Nanobody mutations against a Bacteroidota DUF4160 protein

The target is a DUF4160 domain-containing protein from Bacteroidota.

Target sequence: MPKLAIYKTLVFFLYAYDLSERMHVHVSNTKSRKGKSAKIWLDTLEVFEQGSLTSKEINTEVKLLEKYGPQIAKRITEFATEGKINVLHLS

Starting nanobody, numbered sequentially: EVQLVESGGGLVQAGGSLRLSCVASGITISDNFTAWYRQPPGNERDWVATIFGEIPAYADSVKGRFTVSRDNAKNTLYLQMNSLEPEDTATYYCWDLSYFIWGQGTLVTVSS

Backbone model:
């Protein structure tokens, strides 16, 4: 599972099969026990699966996508074309 | 300047066909994730089709009727719309993942 970006314990990632669907990103919190990832549409920034993330974590994820969206998108393109990603560490 | 410009919209009778174009400038779309969306009057913007490399994906409502394609030499994304129905009436937009930008839209009206 390739990671795209990390902000504290929040991890943005995707699977190769996601590239054949409406573009979205998975987000997880490494502190969550047995947590399921959230899923966010990259075109609208709408959350369509919340998983185990809290509303507060979801709001943080959306704000990060608003701010760093193009940089995260670049990692998606690199994964899709080169098969490797240099993970983006967000501040 | 990065810009996406849609064209090719218009009035068409039900059952007809129409081809939309989205010309990109300031970016190269050949290896990017690009997509078509539409906004029916009074409704929210809906995903229609996406193309990445050679791999297309479609919303269920348009499968078999619409075809997305790309001409890399012209830096242009296309949407071929066949068997048009009145519910396809909408403003159609293109979107680019790498730059998080939208085009300005082109209106398609399908009459009975």
């Amino acid at each position: 599972m390739p990671k795209l970006a990390i902000y504290k314990t929040l991890v943005f990632f995707l699977y190769a099969y996601d590239l054949s669907e409406r573009m979205h990103v998975h987000v997880s919190n490494t502190k969550s026990r047995k947590g399921k990832s959230a899923k966010i549409w990259l075109d609208t920034l709408e959350v369509f699966e919340q998983g185990s993330l809290t509303s507060k974590e979801i709001n943080t994820e959306v704000k990060l996508l608003e701010k760093y969206g193009p940089q995260i998108a670049k990692r998606i393109t690199e994964f899709a074309t080169e098969g490797k990603i240099n993970v983006l560490h967000l501040s | 300047e990065v810009q996406l410009v849609e064209s090719g919209g218009g009035l068409v009778q039900a059952g007809g066909s129409l081809r939309l174009s989205c010309v990109a400038s300031g970016i190269t779309i050949s290896d990017n994730f690009t997509a078509w969306y539409r906004q029916p009057p009074g409704n929210e913007r809906d995903w229609v089709a996406t193309i990445f490399g050679e791999i297309p994906a479609y919303a269920d409502s348009v499968k078999g009727r619409f075809t997305v394609s790309r001409d890399n030499a012209k830096n242009t994304l296309y949407l071929q719309m066949n068997s048009l129905e009145p519910e396809d009436t909408a403003t159609y937009y293109c979107w680019d993942l790498s730059y998080f930008i939208w085009g300005q839209g082109t209106l398609v009206t399908v009459s009975s």

All structures and binding changes here are computed predictions, unconfirmed by measurement.

Trial 1 puts glutamine in place of the binder's Phe33 and Phe52, and lysine in place of Leu97. Phe33 rests on target Leu19 and Met23, Phe52 on Ala80, and Leu97 on Met23, Leu42, Ala73 and Ile76. With these mutations, the binder is predicted to underperform the starting sequence badly. No reliable pose emerges. Polar groups probably suit this greasy surface poorly, though no single mutation can be blamed.

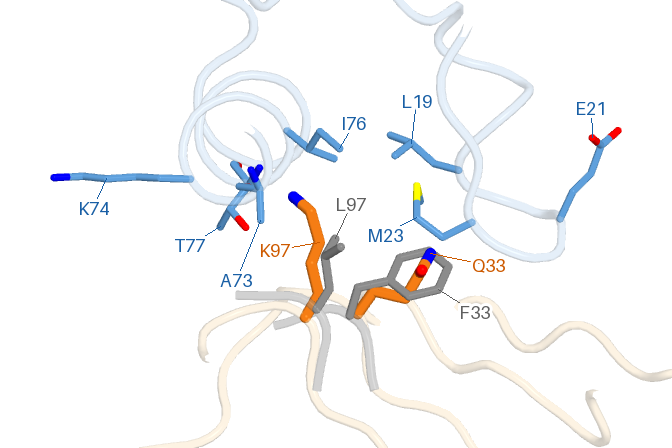
Lysine at 97 and glutamine at 33, overlaid on the earlier pose near target Leu19, Met23 and Ile76, with old side chains gray, new ones orange and target residues blue. In every panel, a dashed line is a polar contact in that particular model; the text follows the consensus of the predictions, so the two can differ.

Trial 2 puts lysine in place of Phe100, which lies against target Leu42, Gly69, Pro70 and Ala73. This leaves the predicted hold on the target about as it was, so the parent sequence stays. The lysine only grazes target Leu45, Leu65 and Glu66. Binder Phe33 and Leu97 lose some contact, but Phe52 gains target Leu19 and Met23, perhaps compensating.

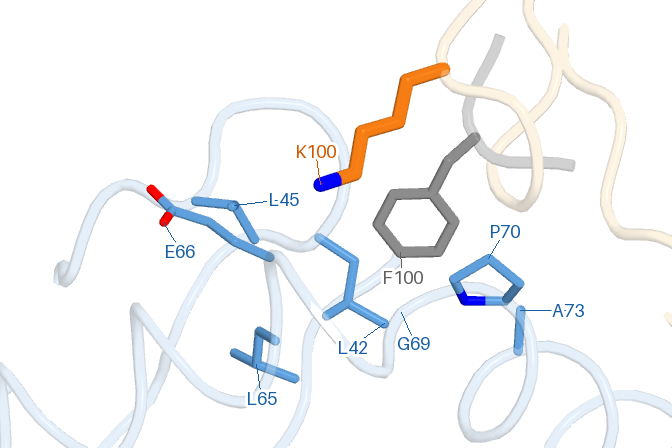
Lysine in place of Phe100, with target Leu42, Glu66, Gly69 and Pro70.

Trial 3 puts serine in place of Ile55, methionine in place of Leu97 and leucine in place of Phe100. Ile55 touches target Ser20, while the other two share target Leu42 and Ala73. The model expects binding to hold, and the parent stays. Ser55 makes no lasting contact, Met97 keeps target Met23, Ala73 and Ile76, and Leu100 keeps Gly69 and Pro70. The remaining nonpolar contact appears sufficient.

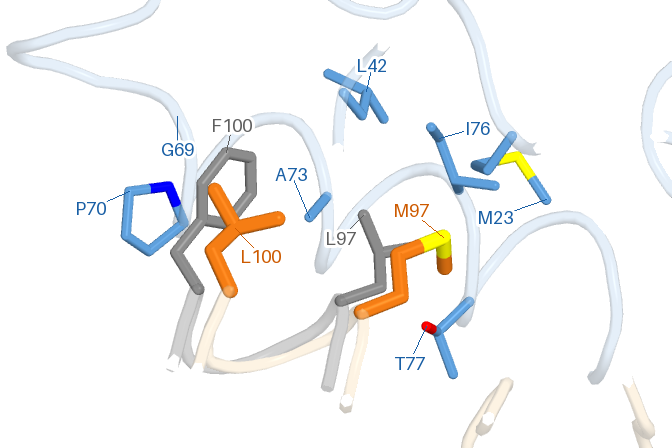
Methionine at 97 and leucine at 100, with target Met23, Pro70, Ala73 and Ile76.

Trial 4 puts glycine in place of Ser98, which brushes target Pro70, Ala73 and Thr77. The predicted association seems to hold, and the mutation is not kept. Glycine still skims Pro70 and Ala73, suggesting that the serine side chain contributes little.

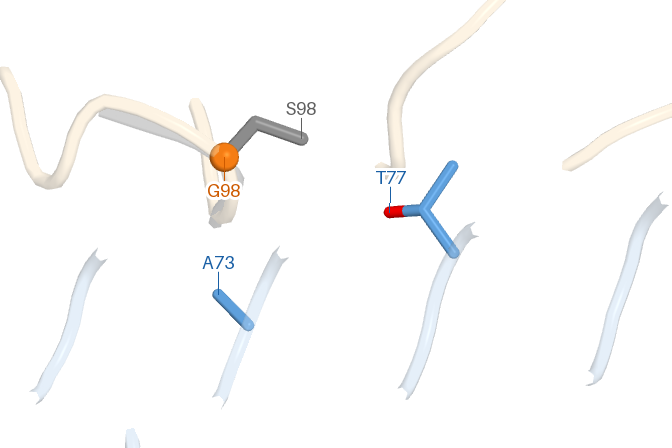
Glycine in place of Ser98, with target Ala73 and Thr77.

Trial 5 puts leucine in place of Phe33, threonine in place of Trp95 and tryptophan in place of Ser98. Phe33 meets target Leu19 and Met23, Trp95 covers Leu42 and Asp43, and Ser98 sits lightly by Ala73. With these mutations, the binder is predicted to underperform the parent. It finds no dependable pose. Lost aromatic surface or crowding at 98 could be responsible.

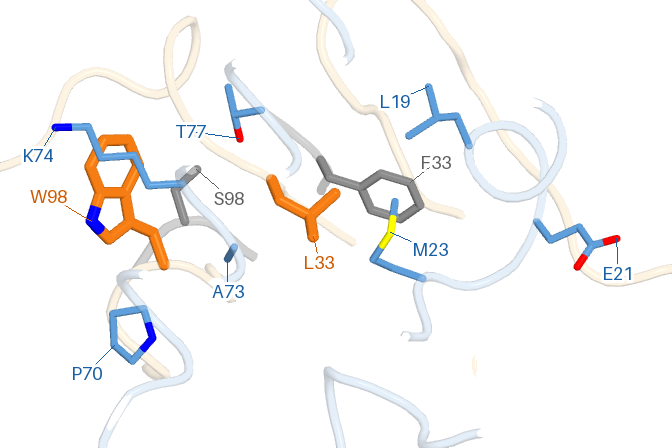
Leucine at 33 and tryptophan at 98, with target Leu19, Met23, Ala73 and Thr77.

Trial 6 puts isoleucine alone in place of Trp95, the ring over target Leu42 and Asp43. This leaves the predicted hold looser than the parent's, again without a trustworthy pose. Isoleucine is also nonpolar, so the breadth of the indole probably matters, consistent with the setback when threonine is here.

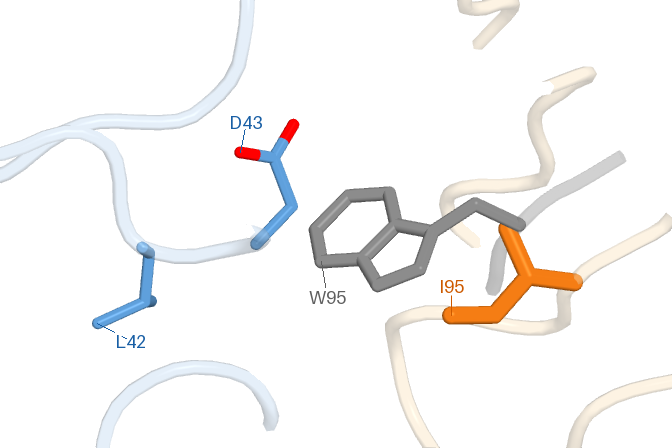
Isoleucine in place of Trp95, with target Leu42 and Asp43.

Trial 7 puts isoleucine in place of Phe52, in CDR2, which touches target Ala80. The model expects binding to rise, and this becomes the parent sequence. Ile52 meets both Thr77 and Ala80 on the target, although binder Phe33 loses Leu19 and Leu97 loses Ile76. A compact branched side chain may fit this helix face better than a flat ring.

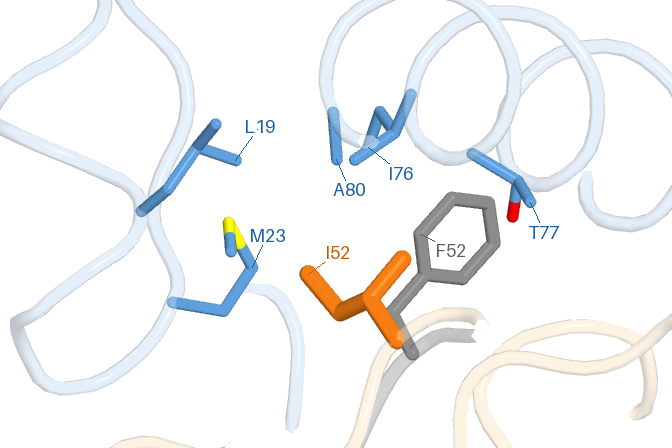
Isoleucine in place of Phe52, with the old binder overlaid on the new pose beside target Thr77 and Ala80.

Trial 8 puts methionine in place of Leu97, which now contacts target Leu42 and Ala73. The predicted association seems to hold, so leucine stays. Methionine keeps both partners and adds target Met23, but its greater flexibility may offset the extra reach.

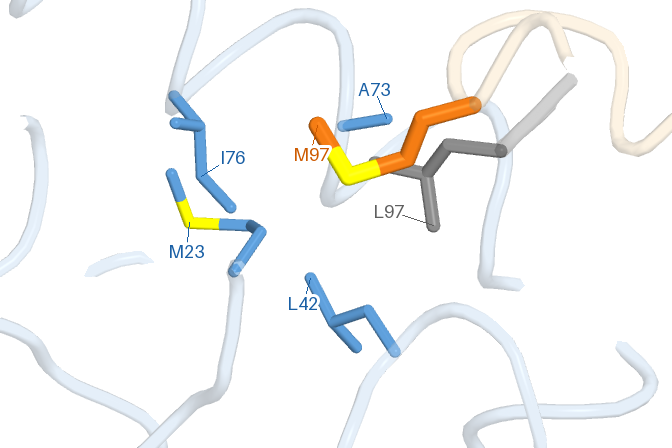
Methionine in place of Leu97, with target Met23, Leu42 and Ala73.

Trial 9 puts arginine in place of Phe33, phenylalanine in place of Ile52 and valine in place of Ala57. Phe33 now lies on target Met23 and Ile76, Ile52 on Thr77 and Ala80, and Ala57 on Ser20. With these mutations, the binder is predicted to fall far short of the parent. Its placement becomes uncertain. The variant undoes the gain at 52 and brings charge to a nonpolar patch, but these effects cannot be separated here.

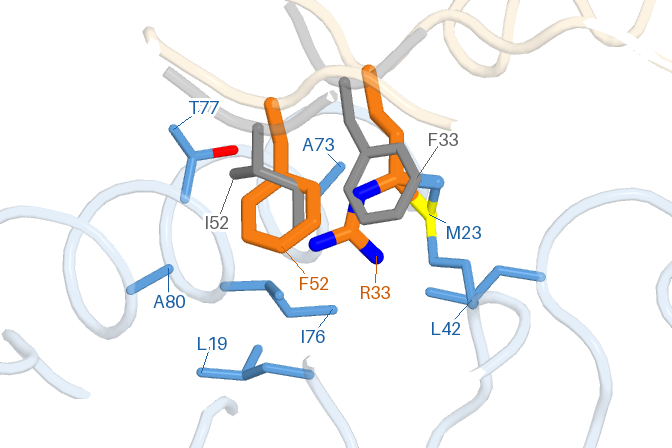
Phenylalanine at 52 and arginine at 33, with target Met23, Ile76, Thr77 and Ala80.

Trial 10 puts phenylalanine in place of Leu97, the CDR3 residue against target Leu42 and Ala73. This leaves the predicted hold tighter, and the mutation joins the parent sequence. The ring spans target Met23, Leu42 and Asp43. Binder Trp95 gives up Leu42, while Phe33 gains Ala73 and Phe100 gains Leu42 and Pro70. A broad, rigid side chain seems to fill this space better than leucine or methionine.

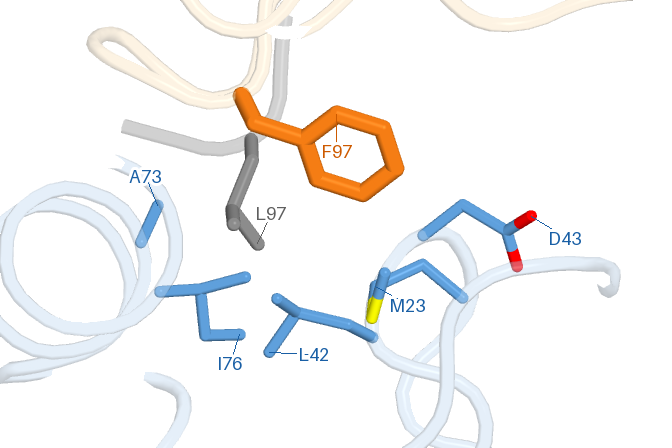
Phenylalanine in place of Leu97, with target Met23, Leu42 and Asp43.

Trial 11 puts glycine in place of Ala57, which sits against target Ser20. The model expects binding to rise, and glycine is carried forward. It makes only faint contact with Ser20, but binder Ile55 now reaches target Leu19. Removing the methyl group may let CDR2 settle more comfortably.

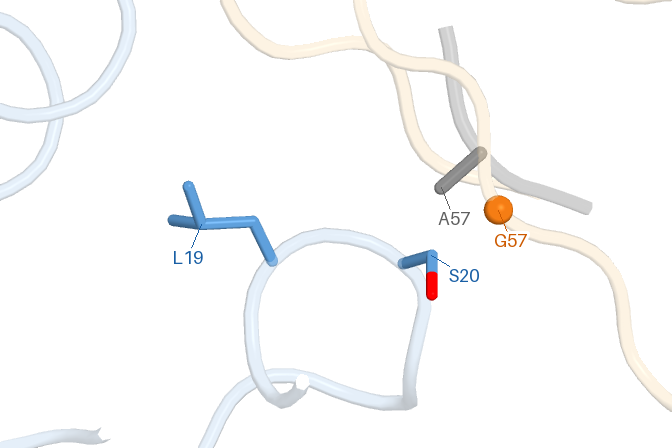
Glycine in place of Ala57, with target Leu19 and Ser20.

Trial 12 puts tryptophan in place of Phe33, now nestled among target Met23, Ala73 and Ile76. The predicted association seems to deteriorate, so phenylalanine stays. Tryptophan keeps those partners and adds target Leu42, but binder Phe97 loses Met23. The larger ring probably crowds its neighbor.

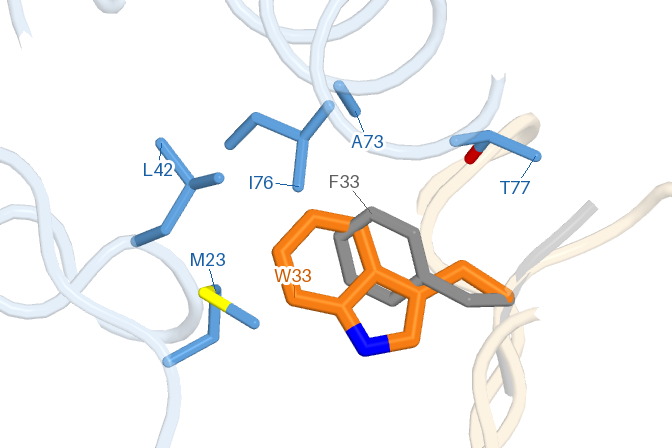
Tryptophan in place of Phe33, with target Met23, Leu42, Ala73 and Ile76.

Trial 13 puts proline in place of Gly53, which grazes target Thr81. With proline there, the binder is predicted to underperform the parent by a wide margin. Pro53 presses on target Thr77 and Thr81, and the interface rearranges. Binder Ile52 trades Ala80 for Met23, Phe97 trades Met23 and Asp43 for Ile72, and Trp95 regains Leu42. Proline's constrained backbone may distort CDR2 and displace useful contacts.

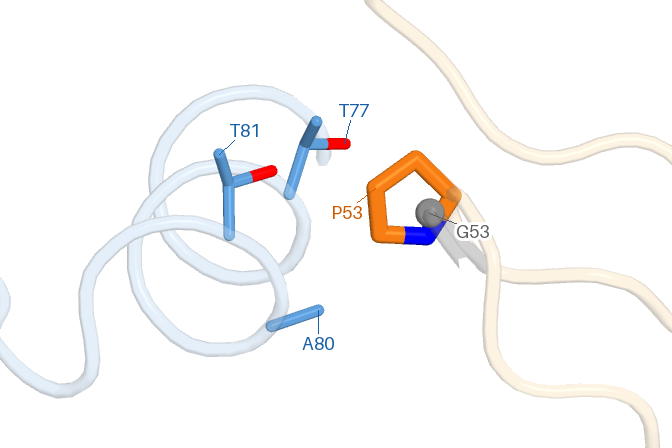
Proline in place of Gly53, with target Thr77, Ala80 and Thr81.

Trial 14 puts serine in place of Gly53, threonine in place of Pro56 and glutamine in place of Ser98. The old residues lightly touch target Thr81, Ser20, and Pro70 with Ala73, respectively. The mutations leave the predicted hold about as it was, and none is kept. Ser53 meets target Ala80, Thr56 skims Ser20, and Gln98 only brushes Pro70, Ala73 and Thr77. These peripheral contacts probably add little.

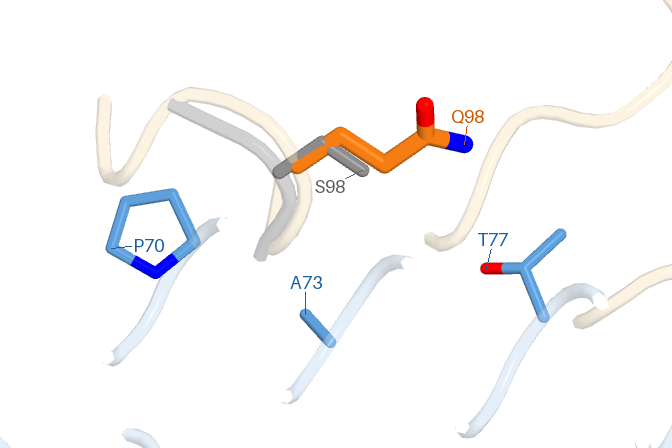
Glutamine in place of Ser98, with target Pro70, Ala73 and Thr77.

Trial 15 puts histidine in place of Asn32, glutamine in place of Ser98 and threonine in place of Tyr99. Asn32 and Tyr99 have no stable target contact, and Ser98 skims target Pro70 and Ala73. The model expects binding to rise, and all three enter the parent sequence. Gln98 now lies along target Ala73 and Lys74 and hydrogen bonds to Thr77. His32 grazes Thr77, Thr99 grazes Pro70, and Phe100 loses Leu42. The same glutamine accompanies no gain in trial 14, so the new neighbors may help position it, and credit belongs to the set.

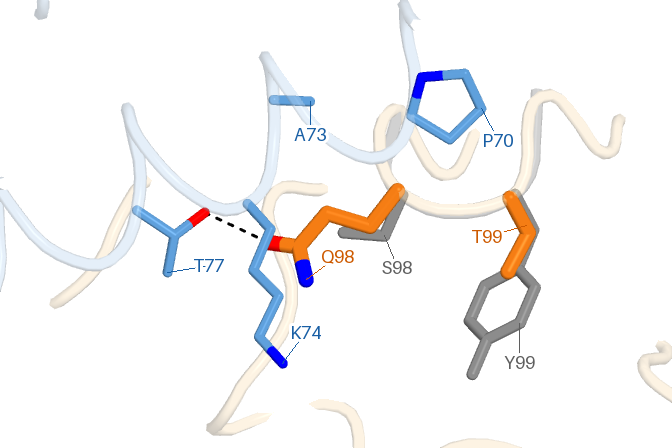
Glutamine at 98 and threonine at 99, with target Pro70, Ala73, Lys74 and Thr77.

Trial 16 puts arginine alone in place of Phe33, which contacts target Met23, Ala73 and Ile76. The predicted association seems to deteriorate sharply, and the parent stays. The model cannot place the binder with confidence. Burying a charge among nonpolar side chains is probably costly, and may also explain much of trial 9.

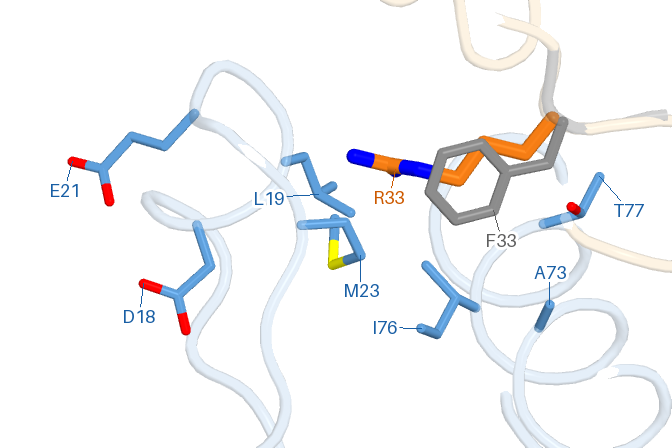
Arginine in place of Phe33, overlaid on the earlier pose near target Met23, Ala73 and Ile76.

The best design comes from trial 15 and carries His32, Ile52, Gly57, Phe97, Gln98 and Thr99. It is predicted to bind far better than the start, with a confidently modelled interface.

Final sequence: EVQLVESGGGLVQAGGSLRLSCVASGITISDHFTAWYRQPPGNERDWVATIIGEIPGYADSVKGRFTVSRDNAKNTLYLQMNSLEPEDTATYYCWDFQTFIWGQGTLVTVSS

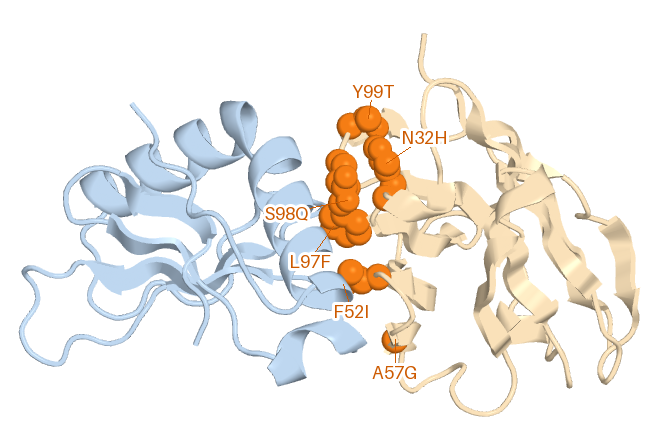
The final complex, with the target pale blue, the binder pale orange and side chains that differ from the start as orange spheres.

The predictions favor closely fitted nonpolar side chains at the center of this site: binder Phe33 on target Met23, Ala73 and Ile76, and Phe97 on Met23, Leu42 and Asp43. In CDR2 they favor branched Ile52 against target Leu19, Ile76, Thr77 and Ala80, with glycine at 57 and Ile55 resting on Leu19 and Ser20.

Around that center, binder Gln98, accompanied by His32 and Thr99, hydrogen bonds to target Thr77. The untested framework residues Tyr37 and Trp47 supply a hydrogen bond to target Asp43 and contact with Glu21 and Arg22, respectively. Binder Phe100 covers target Gly69 and Pro70 but tolerated replacement in the starting design. Trp95 is worth keeping on the early evidence, although it is not among the main final contacts. The predictions disfavor charge or extra bulk at 33, proline at 53 and a smaller side chain at 95.